The target is a LytTr DNA-binding domain-containing protein from Flavisolibacter.

Target sequence: MEALTTMKKKKTRLVVRKGNENIALKVEDIAFIYRDNTIIVAVDKEEKKYLCDRNLSALEEELDESMFFRANRKYLVNIQYIRGFKSFEKVKLEVSLLIPTCNHSIIISQETAPLFKKWINEE

Starting minibinder sequence: SEEERRRREREEELSRAISEIADRYKPGSEESEDDLYDRLSALVRRRIPGAEEQIRRAFEELYRRANEEERERLRRIEEDLMEQARRYLGRQ

Backbone model:
């Protein structure tokens, strides 16, 4: 009951592109979003890729911050798809996801690590 | 007063920290661009007072030393940080 009555109007879909098609992708199905040079790519739970018209800063503002975390300059990750994290180069963290991330390395800096640990432990 | 002294000390410490971060930047190095963003973003996301203005000043200095291509890359980083700053520092 309370969850239903306390839902604020939040963005539940993100309009993305695949070829010539605009797709209203459910944000809960987005595992992570990354920047490759000048393009922004959303990756869904089935590892399908879509082009975003928005940069990561805009997406960070529009998406639920309890669901998505800006890991670094290149990655925005969804808590529902985080498997875990481990130490990387002693002071950094490497995030692992529930889907394969070939060719992706999601590293959280020493400075950002406290923010990430607080965020992932919040309910 | 003691409170004014403490505030001034925090502002000086912030200015030094941001200057040190900016001094690590190496033009053309994607790793150093990521480092620049990550360190400055942490200050913004912690809602450190004065971070937005000090970051702008640091970027002014970086732009003075940069060529046109380097300036464009720095501009993208600064825009990312300033949009983040509006969310964390300017909407309180």
């Amino acid at each position: 009951m309370e969850a239903l009555t306390t839902m604020k109007k939040k963005k539940t879909r993100l309009v993305v592109r695949k070829g010539n098609e605009n797709i209203a992708l459910k944000v809960e199905d987005i595992a992570f979003i990354y920047r490759d040079n000048t393009i922004i790519v959303a990756v869904d739970k089935e590892e399908k890729k879509y082009l975003c018209d928005r940069n990561l800063s805009a997406l960070e503002e529009e998406l639920d911050e309890s669901m998505f975390f800006r890991a670094n300059r290149k990655y925005l990750v969804n808590i529902q798809y985080i498997r875990g994290f481990k130490s990387f180069e002693k002071v950094k963290l490497e995030v692992s996801l529930l889907i394969p991330t070939c060719n992706h390395s999601i590293i959280i800096s020493q400075e950002t690590a406290p923010l990430f640990k607080k965020w992932i432990n919040e309910e | 007063s003691e409170e004014e002294r403490r505030r001034r000390e925090r502002e000086e410490e912030l200015s030094r920290a941001i200057s040190e971060i900016a001094d690590r930047y190496k033009p053309g190095s994607e790793e150093s661009e990521d480092d620049l963003y990550d360190r400055l973003s942490a200050l913004v996301r912690r809602r450190i007072p004065g971070a937005e203005e000090q970051i702008r000043r640091a970027f002014e200095e970086l732009y003075r030393r940069a060529n046109e291509e380097e300036r464009e890359r720095l501009r993208r980083i600064e825009e990312d940080l300033m949009e983040q700053a509006r969310r964390y520092l300017g909407r309180q």

All structures and outcomes here are computed predictions, and none has been checked by experiment.

Problem: The binder's Glu30 forms a salt bridge with target Lys74, and its Glu83 rests against target Ser57. What does Glu30→Thr + Glu83→Asp do?

Solution: Predicted binding is about the same, and the starting design remains the parent. Thr30 makes no lasting contact, while Asp83 adds a hydrogen bond to Ser57. Either the salt bridge is dispensable or the new bond offsets its loss.

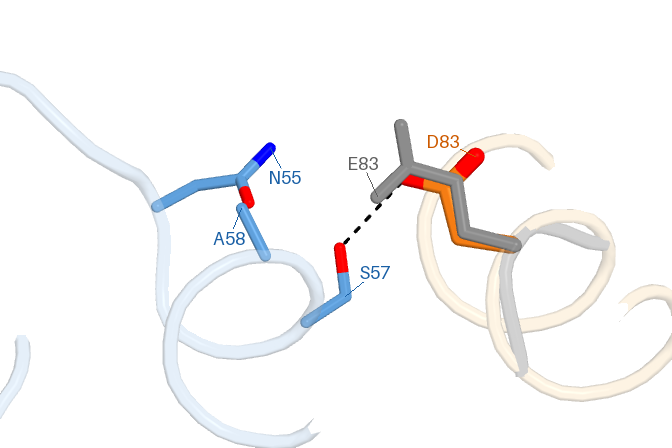
Glu83→Asp near target Asn55, Ser57 and Ala58, with the old side chain gray, the new one orange and target residues blue. Dashes in these pictures mark polar contacts in a single prediction; a bond that most other predictions lack is treated as absent in the text.

Problem: In the binder's second helix, Glu30 pairs with target Lys74 and Ala42 lies against target Glu111. How does Glu30→Ala + Ala42→Phe fare?

Solution: This variant is predicted to weaken binding greatly and is dropped. It has no reliable docked structure. Since position 30 has already lost its charge without obvious harm, the likelier culprit is a bulky ring where only a methyl group sat.

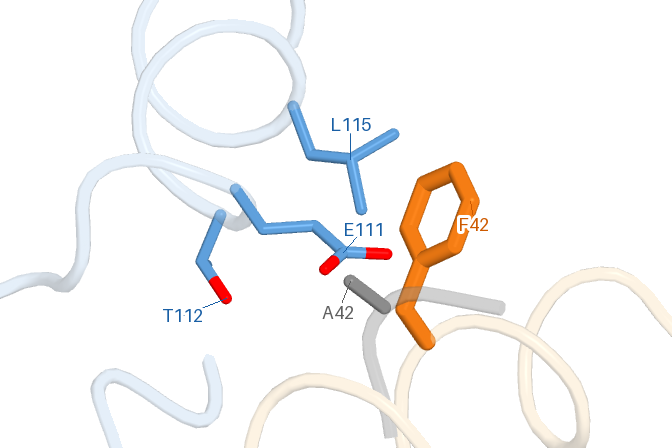
Ala42→Phe beside target Glu111, Thr112 and Leu115.

Problem: In the binder's fourth helix, Arg87 touches target Glu60 and Glu61, forming a salt bridge with the former, while Tyr88 grazes Glu60. What follows from Arg87→Asn + Tyr88→Ile?

Solution: Predicted binding falls sharply, so the parent stays. The variant cannot be placed on the target with confidence. It gives up both a positive charge and an aromatic ring beside an acidic patch, and either change could be responsible.

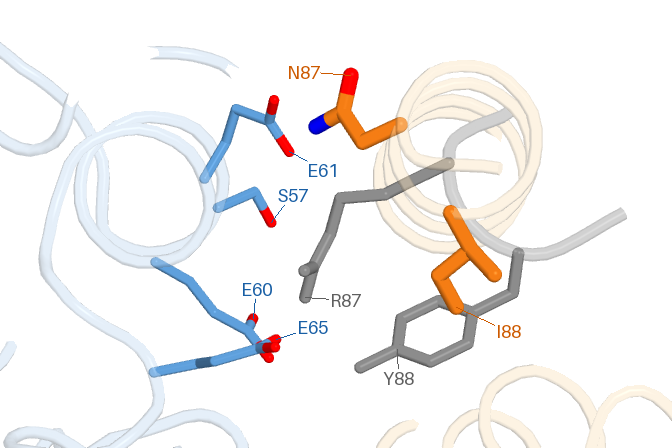
Arg87→Asn + Tyr88→Ile near target Ser57, Glu60, Glu61 and Glu65.

Problem: The binder's Arg45 lies against target Phe69 and Leu115 and hydrogen-bonds to the backbone of target Arg70. With Glu30 also giving up its place beside target Lys74, what does Glu30→His + Arg45→Lys do?

Solution: The pair is predicted to weaken binding severely and is discarded. No dependable complex emerges. Lysine keeps the charge but lacks arginine's flat guanidinium group, which may be needed to combine packing with the backbone bond. His30 could also contribute.

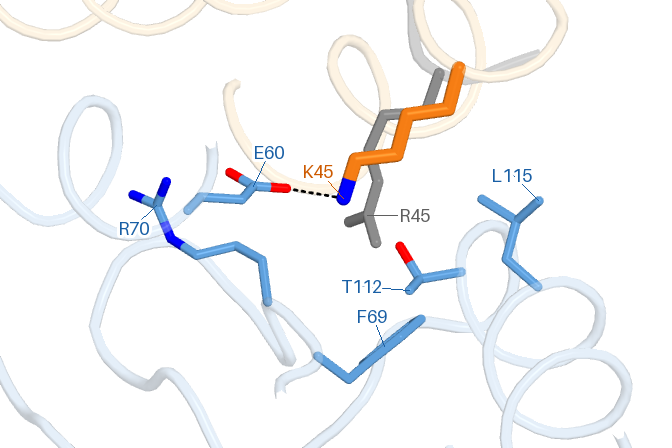
Arg45→Lys near target Phe69, Arg70 and Leu115.

Problem: The binder's Asp34 forms salt bridges with target Arg73 and Lys74, and its Gln84 hydrogen-bonds to target Glu60. What about Asp34→Glu + Gln84→Met?

Solution: Much weaker binding is predicted, and the parent is kept. The variant's placement is uncertain. Glutamate's extra length may misalign the salt bridges, and methionine cannot donate glutamine's hydrogen bond, but the two effects cannot be separated.

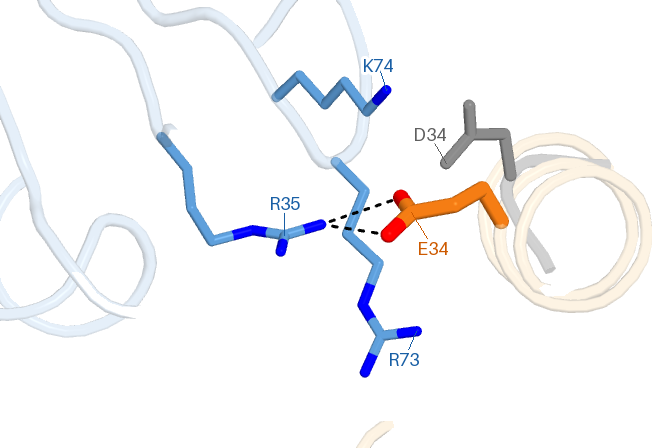
Asp34→Glu near target Arg35, Arg73 and Lys74.

Problem: The binder's Asp38 sits against target Ser109, while its loop residue Arg91 has no lasting target contact. How does Asp38→Glu + Arg91→Lys compare with the parent?

Solution: Though both edits conserve charge, they are predicted to weaken binding substantially and are left behind. There is no trustworthy structure to inspect. With position 91 making no stable contact, a lack of room for the longer Glu38 is the more plausible explanation.

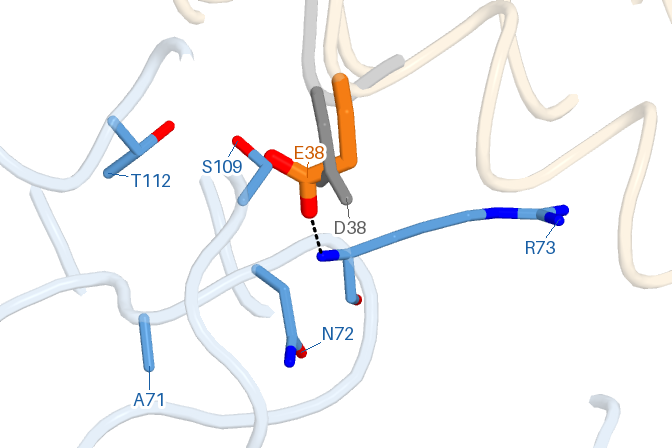
Asp38→Glu near target Asn72, Arg73 and Ser109.

Problem: The binder's Glu30 pairs with target Lys74, and its Arg45 meets target Phe69, Leu115 and the Arg70 backbone. What is expected of Glu30→Arg + Arg45→Leu?

Solution: Predicted binding is far weaker, leaving the parent in place. Docking is again unreliable. Leucine suits hydrophobic neighbours but has no side-chain donor for the backbone bond, and Arg30 may be repelled by Lys74.

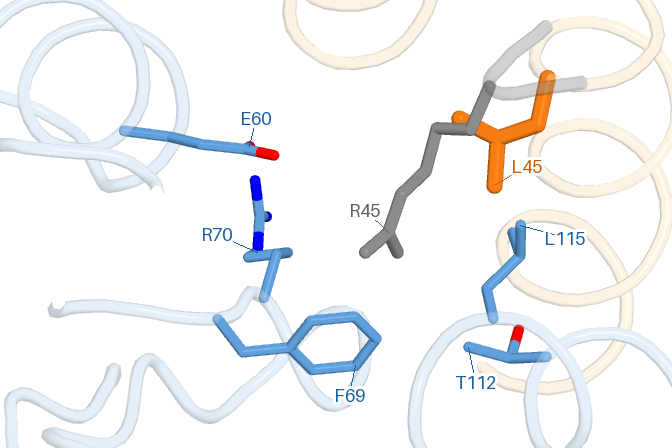
Arg45→Leu near target Phe69, Arg70 and Leu115.

Problem: The binder's Ala42 touches target Glu111, and its Arg91 has no regular partner. What happens with Ala42→Glu + Arg91→Phe?

Solution: The variant is predicted to weaken binding greatly and is rejected. It finds no convincing position on the target. Glu42 would put a negative charge beside Glu111 and, like phenylalanine earlier, may simply be too big, although Phe91 is not cleared.

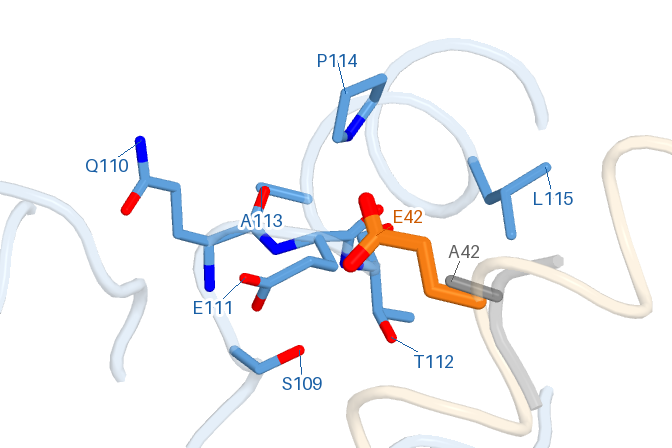
Ala42→Glu near target Ser109, Glu111 and Leu115, with the variant superimposed on the parent's pose.

Problem: The binder's Tyr37 lies against target Arg70, Asn72 and Arg73 and hydrogen-bonds to Arg70. Its Arg87 touches target Glu61 and forms a salt bridge with Glu60. What does Tyr37→Phe + Arg87→Thr do?

Solution: It is predicted to strengthen binding and becomes the parent. Phe37 still lies against both arginines, and Thr87 touches Glu61. Binder Glu83 gains a hydrogen bond to target Asn55 and contact with Ala58, while binder Gln84 settles against Glu60. A closer fit of the fourth helix may explain the gain. Neither the hydroxyl at 37 nor the salt bridge at 87 is essential, which casts suspicion on the earlier Tyr88→Ile.

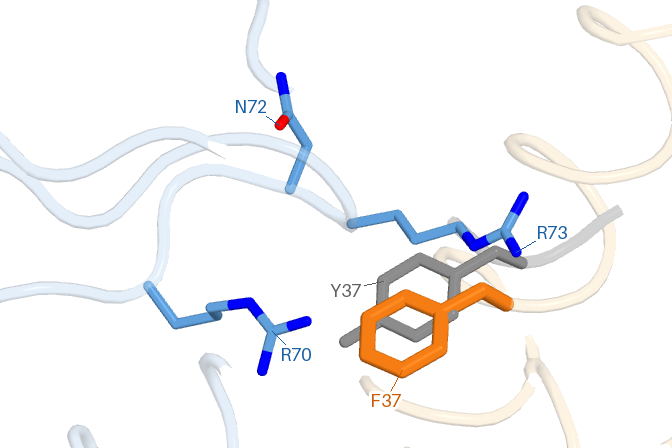
Tyr37→Phe beside target Arg70, Asn72 and Arg73.

Problem: The binder's Glu33 forms a salt bridge with target Arg73. Its Arg45 contacts target Phe69, Arg70 and Leu115, with a hydrogen bond to the Arg70 backbone. How does Glu33→His + Arg45→Lys fare?

Solution: A large loss of binding is predicted, so neither edit is kept. The binder shifts, His33 only brushes Arg73, and Lys45 retains just Leu115. Binder Glu30 loses its salt bridge to target Lys74, and binder Asp38 loses contacts with target Asn72 and the Arg73 backbone. Arg45 looks like an anchor, though it has never been edited alone.

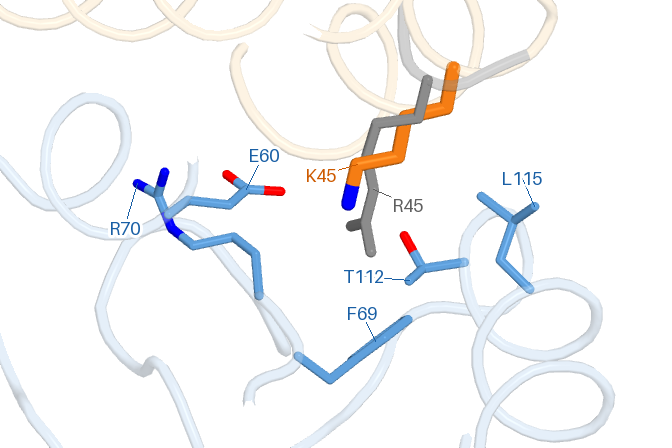
Arg45→Lys near target Phe69, Arg70 and Leu115.

Problem: The binder's Glu33 pairs with target Arg73, while its Asp80 hydrogen-bonds to target Ser57 and forms a salt bridge with target Arg70. What follows from Glu33→Asp + Asp80→Glu?

Solution: This exchange is predicted to strengthen binding, and both edits carry forward. Asp33 hardly reaches Arg73, but Glu80 now pairs with that arginine in place of Arg70 and keeps its own backbone bond to Ser57. Binder Asp34 gains packing against Arg73, and binder Arg91 reaches target Glu65 and the Glu60 backbone. The longer acid at 80 may usefully take over the role of Glu33.

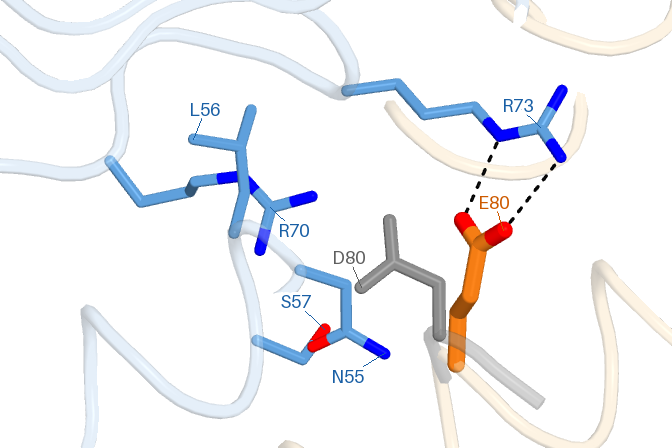
Asp80→Glu near target Ser57, Arg70 and Arg73.

Problem: The binder's Asp34 forms salt bridges with target Arg73 and Lys74, and its Tyr88 now lies against target Glu60 and hydrogen-bonds to it. What does Asp34→Gln + Tyr88→Lys do?

Solution: It is predicted to weaken binding markedly, and the parent stands. Neutral Gln34 touches both basic residues but cannot form salt bridges. Lys88 pairs with target Glu65, while binder Arg91 loses its contacts with Glu60 and Glu65. The new ion pair apparently cannot make up for these losses.

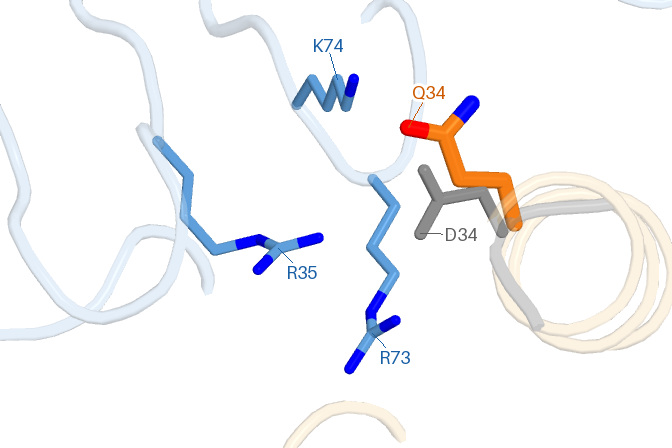
Asp34→Gln near target Arg35, Arg73 and Lys74.

Problem: The binder's Arg39 forms a salt bridge with target Glu111. Its Glu80 pairs with target Arg73 and bonds through its backbone to target Ser57. What about Arg39→Thr + Glu80→Phe?

Solution: Predicted binding drops steeply, and the variant is set aside. No credible complex results. Both salt bridges become impossible, and a large nonpolar ring probably suits the polar surroundings of position 80 poorly.

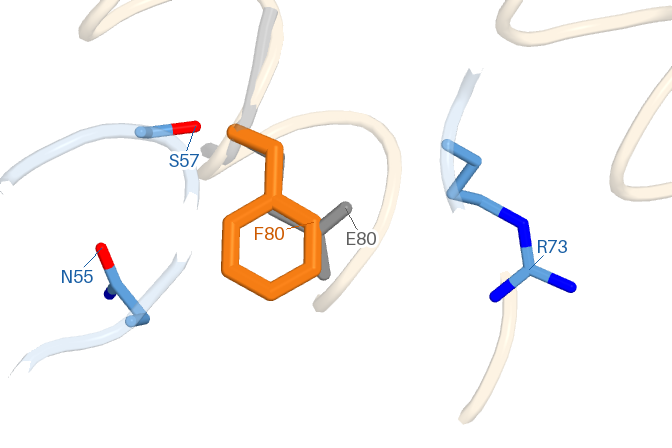
Glu80→Phe near target Asn55, Ser57 and Arg73.

Problem: The binder's Arg39 pairs with target Glu111, while its Arg91 pairs with target Glu65 and hydrogen-bonds to the Glu60 backbone. How does Arg39→Ile + Arg91→Lys compare?

Solution: The prediction is essentially unchanged, so the parent is retained. Ile39 still lies against Glu111, and Lys91 makes no persistent contact. Neither salt bridge seems necessary, and packing may be enough at 39. This also points toward Glu38 and Phe80 as the harmful edits in their variants.

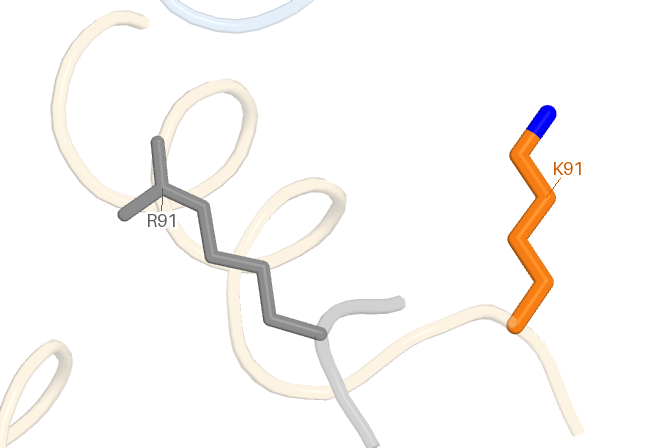
Arg91→Lys, with the parent superimposed on the variant's pose and no target residue near enough to show.

Problem: In the binder's fourth helix, Arg76 has no lasting target contact and Glu83 rests against target Ser57. What is expected of Arg76→Tyr + Glu83→Gln?

Solution: The variant is predicted to strengthen binding and takes over as parent. Tyr76 lies against target Arg35, while Gln83 touches Ser57 and Ala58 and hydrogen-bonds to target Glu61. The second helix also adjusts: among other changes, binder Glu30 gains a salt bridge to target Arg73, and binder Asp38 trades target Asn72 and Arg73 for Ser109. Each edit may relieve a like-charge repulsion while adding a contact, so neither gets sole credit.

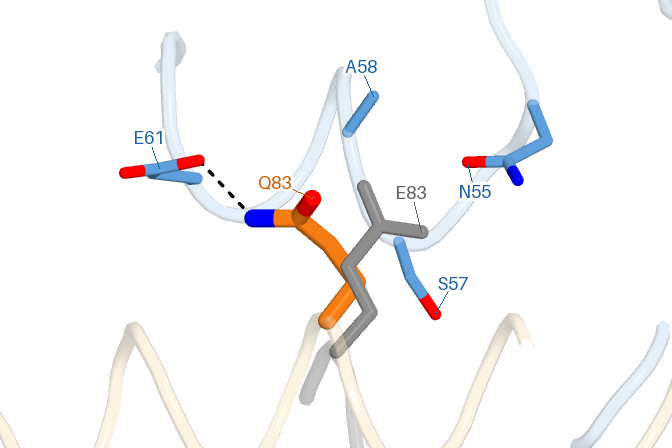
Glu83→Gln near target Ser57, Ala58 and Glu61.

Problem: The binder's Arg39 pairs with target Glu111, and its Tyr76 lies against target Arg35. What does Arg39→Ser + Tyr76→Trp do?

Solution: Weaker binding is predicted, and the edits are not adopted. Ser39 scarcely meets Glu111, Trp76 loses Arg35, and binder Asp38 moves from target Ser109 back to Asn72 and the Arg73 backbone. Serine may be too small to pack as isoleucine did, and tryptophan may not fit where tyrosine does.

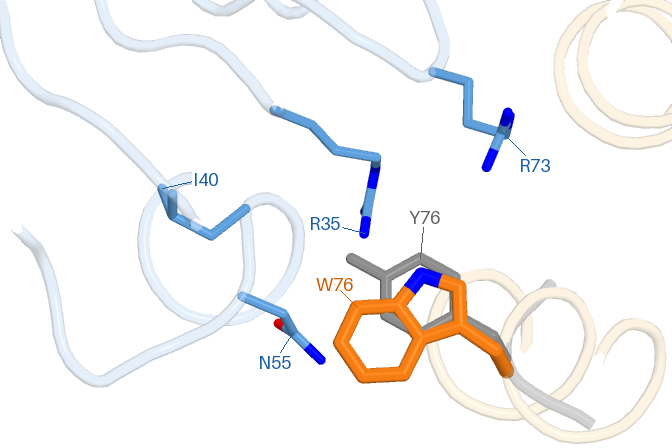
Tyr76→Trp near target Arg35, Ile40, Asn55 and Arg73.

Problem: The binder's Phe37 lies against target Arg70, Asn72 and Arg73, and its Arg39 pairs with target Glu111. How does Phe37→Asp + Arg39→Asn fare?

Solution: These edits are predicted to weaken binding greatly, so the parent remains. The variant has no well-defined placement. Despite the nearby arginines, a short acid probably cannot replace the broad surface of a ring, though Asn39 may share the blame.

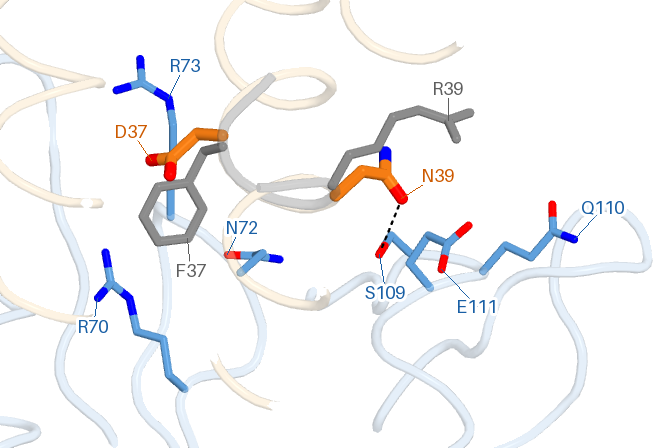
Phe37→Asp + Arg39→Asn near target Arg70, Asn72, Arg73 and Glu111.

The best design carries Glu33→Asp + Tyr37→Phe + Arg76→Tyr + Asp80→Glu + Glu83→Gln + Arg87→Thr. It is predicted to bind far more strongly than the start, with a confidently modelled interface.

Final sequence: SEEERRRREREEELSRAISEIADRYKPGSEESDDDLFDRLSALVRRRIPGAEEQIRRAFEELYRRANEEERERLRYIEEELMQQARTYLGRQ

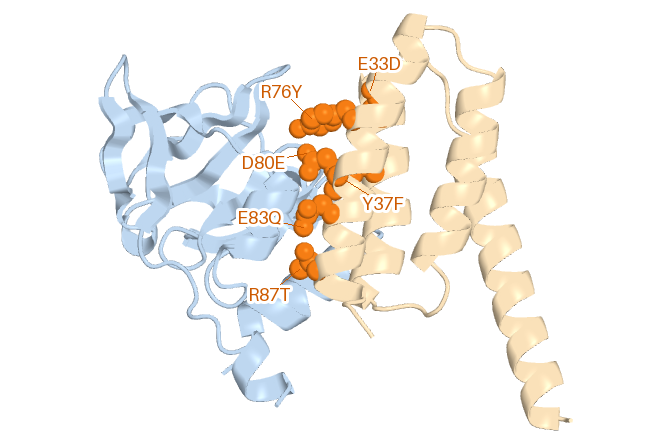
The final complex, with the target pale blue, the binder pale orange and side chains that differ from the start as orange spheres.

Because the edits came in pairs, each preference is an inference. On the binder's second helix, the predictions favor an aromatic ring at 37 against target Arg70, Asn72 and Arg73, and arginine at 45 against target Phe69, Leu115 and the Arg70 backbone. They favor aspartate at 34 for target Arg73 and Lys74, aspartate at 38 beside target Ser109, and alanine at 42 with arginine or isoleucine at 39 against target Glu111.

On the fourth helix, they favor tyrosine at 76 against target Arg35 and glutamate at 80 by target Ser57 and Arg70, its partners in the final model. Facing target Glu60 and Glu61, they favor neutral polar residues: glutamine at 83 and 84, threonine at 87 and tyrosine at 88.

The salt bridges from binder positions 30, 33, 39, 87 and 91 appear negotiable. The predictions argue against replacing Arg45 or Tyr88, enlarging positions 34, 38 or 42, removing the ring at 37, or putting one at 80.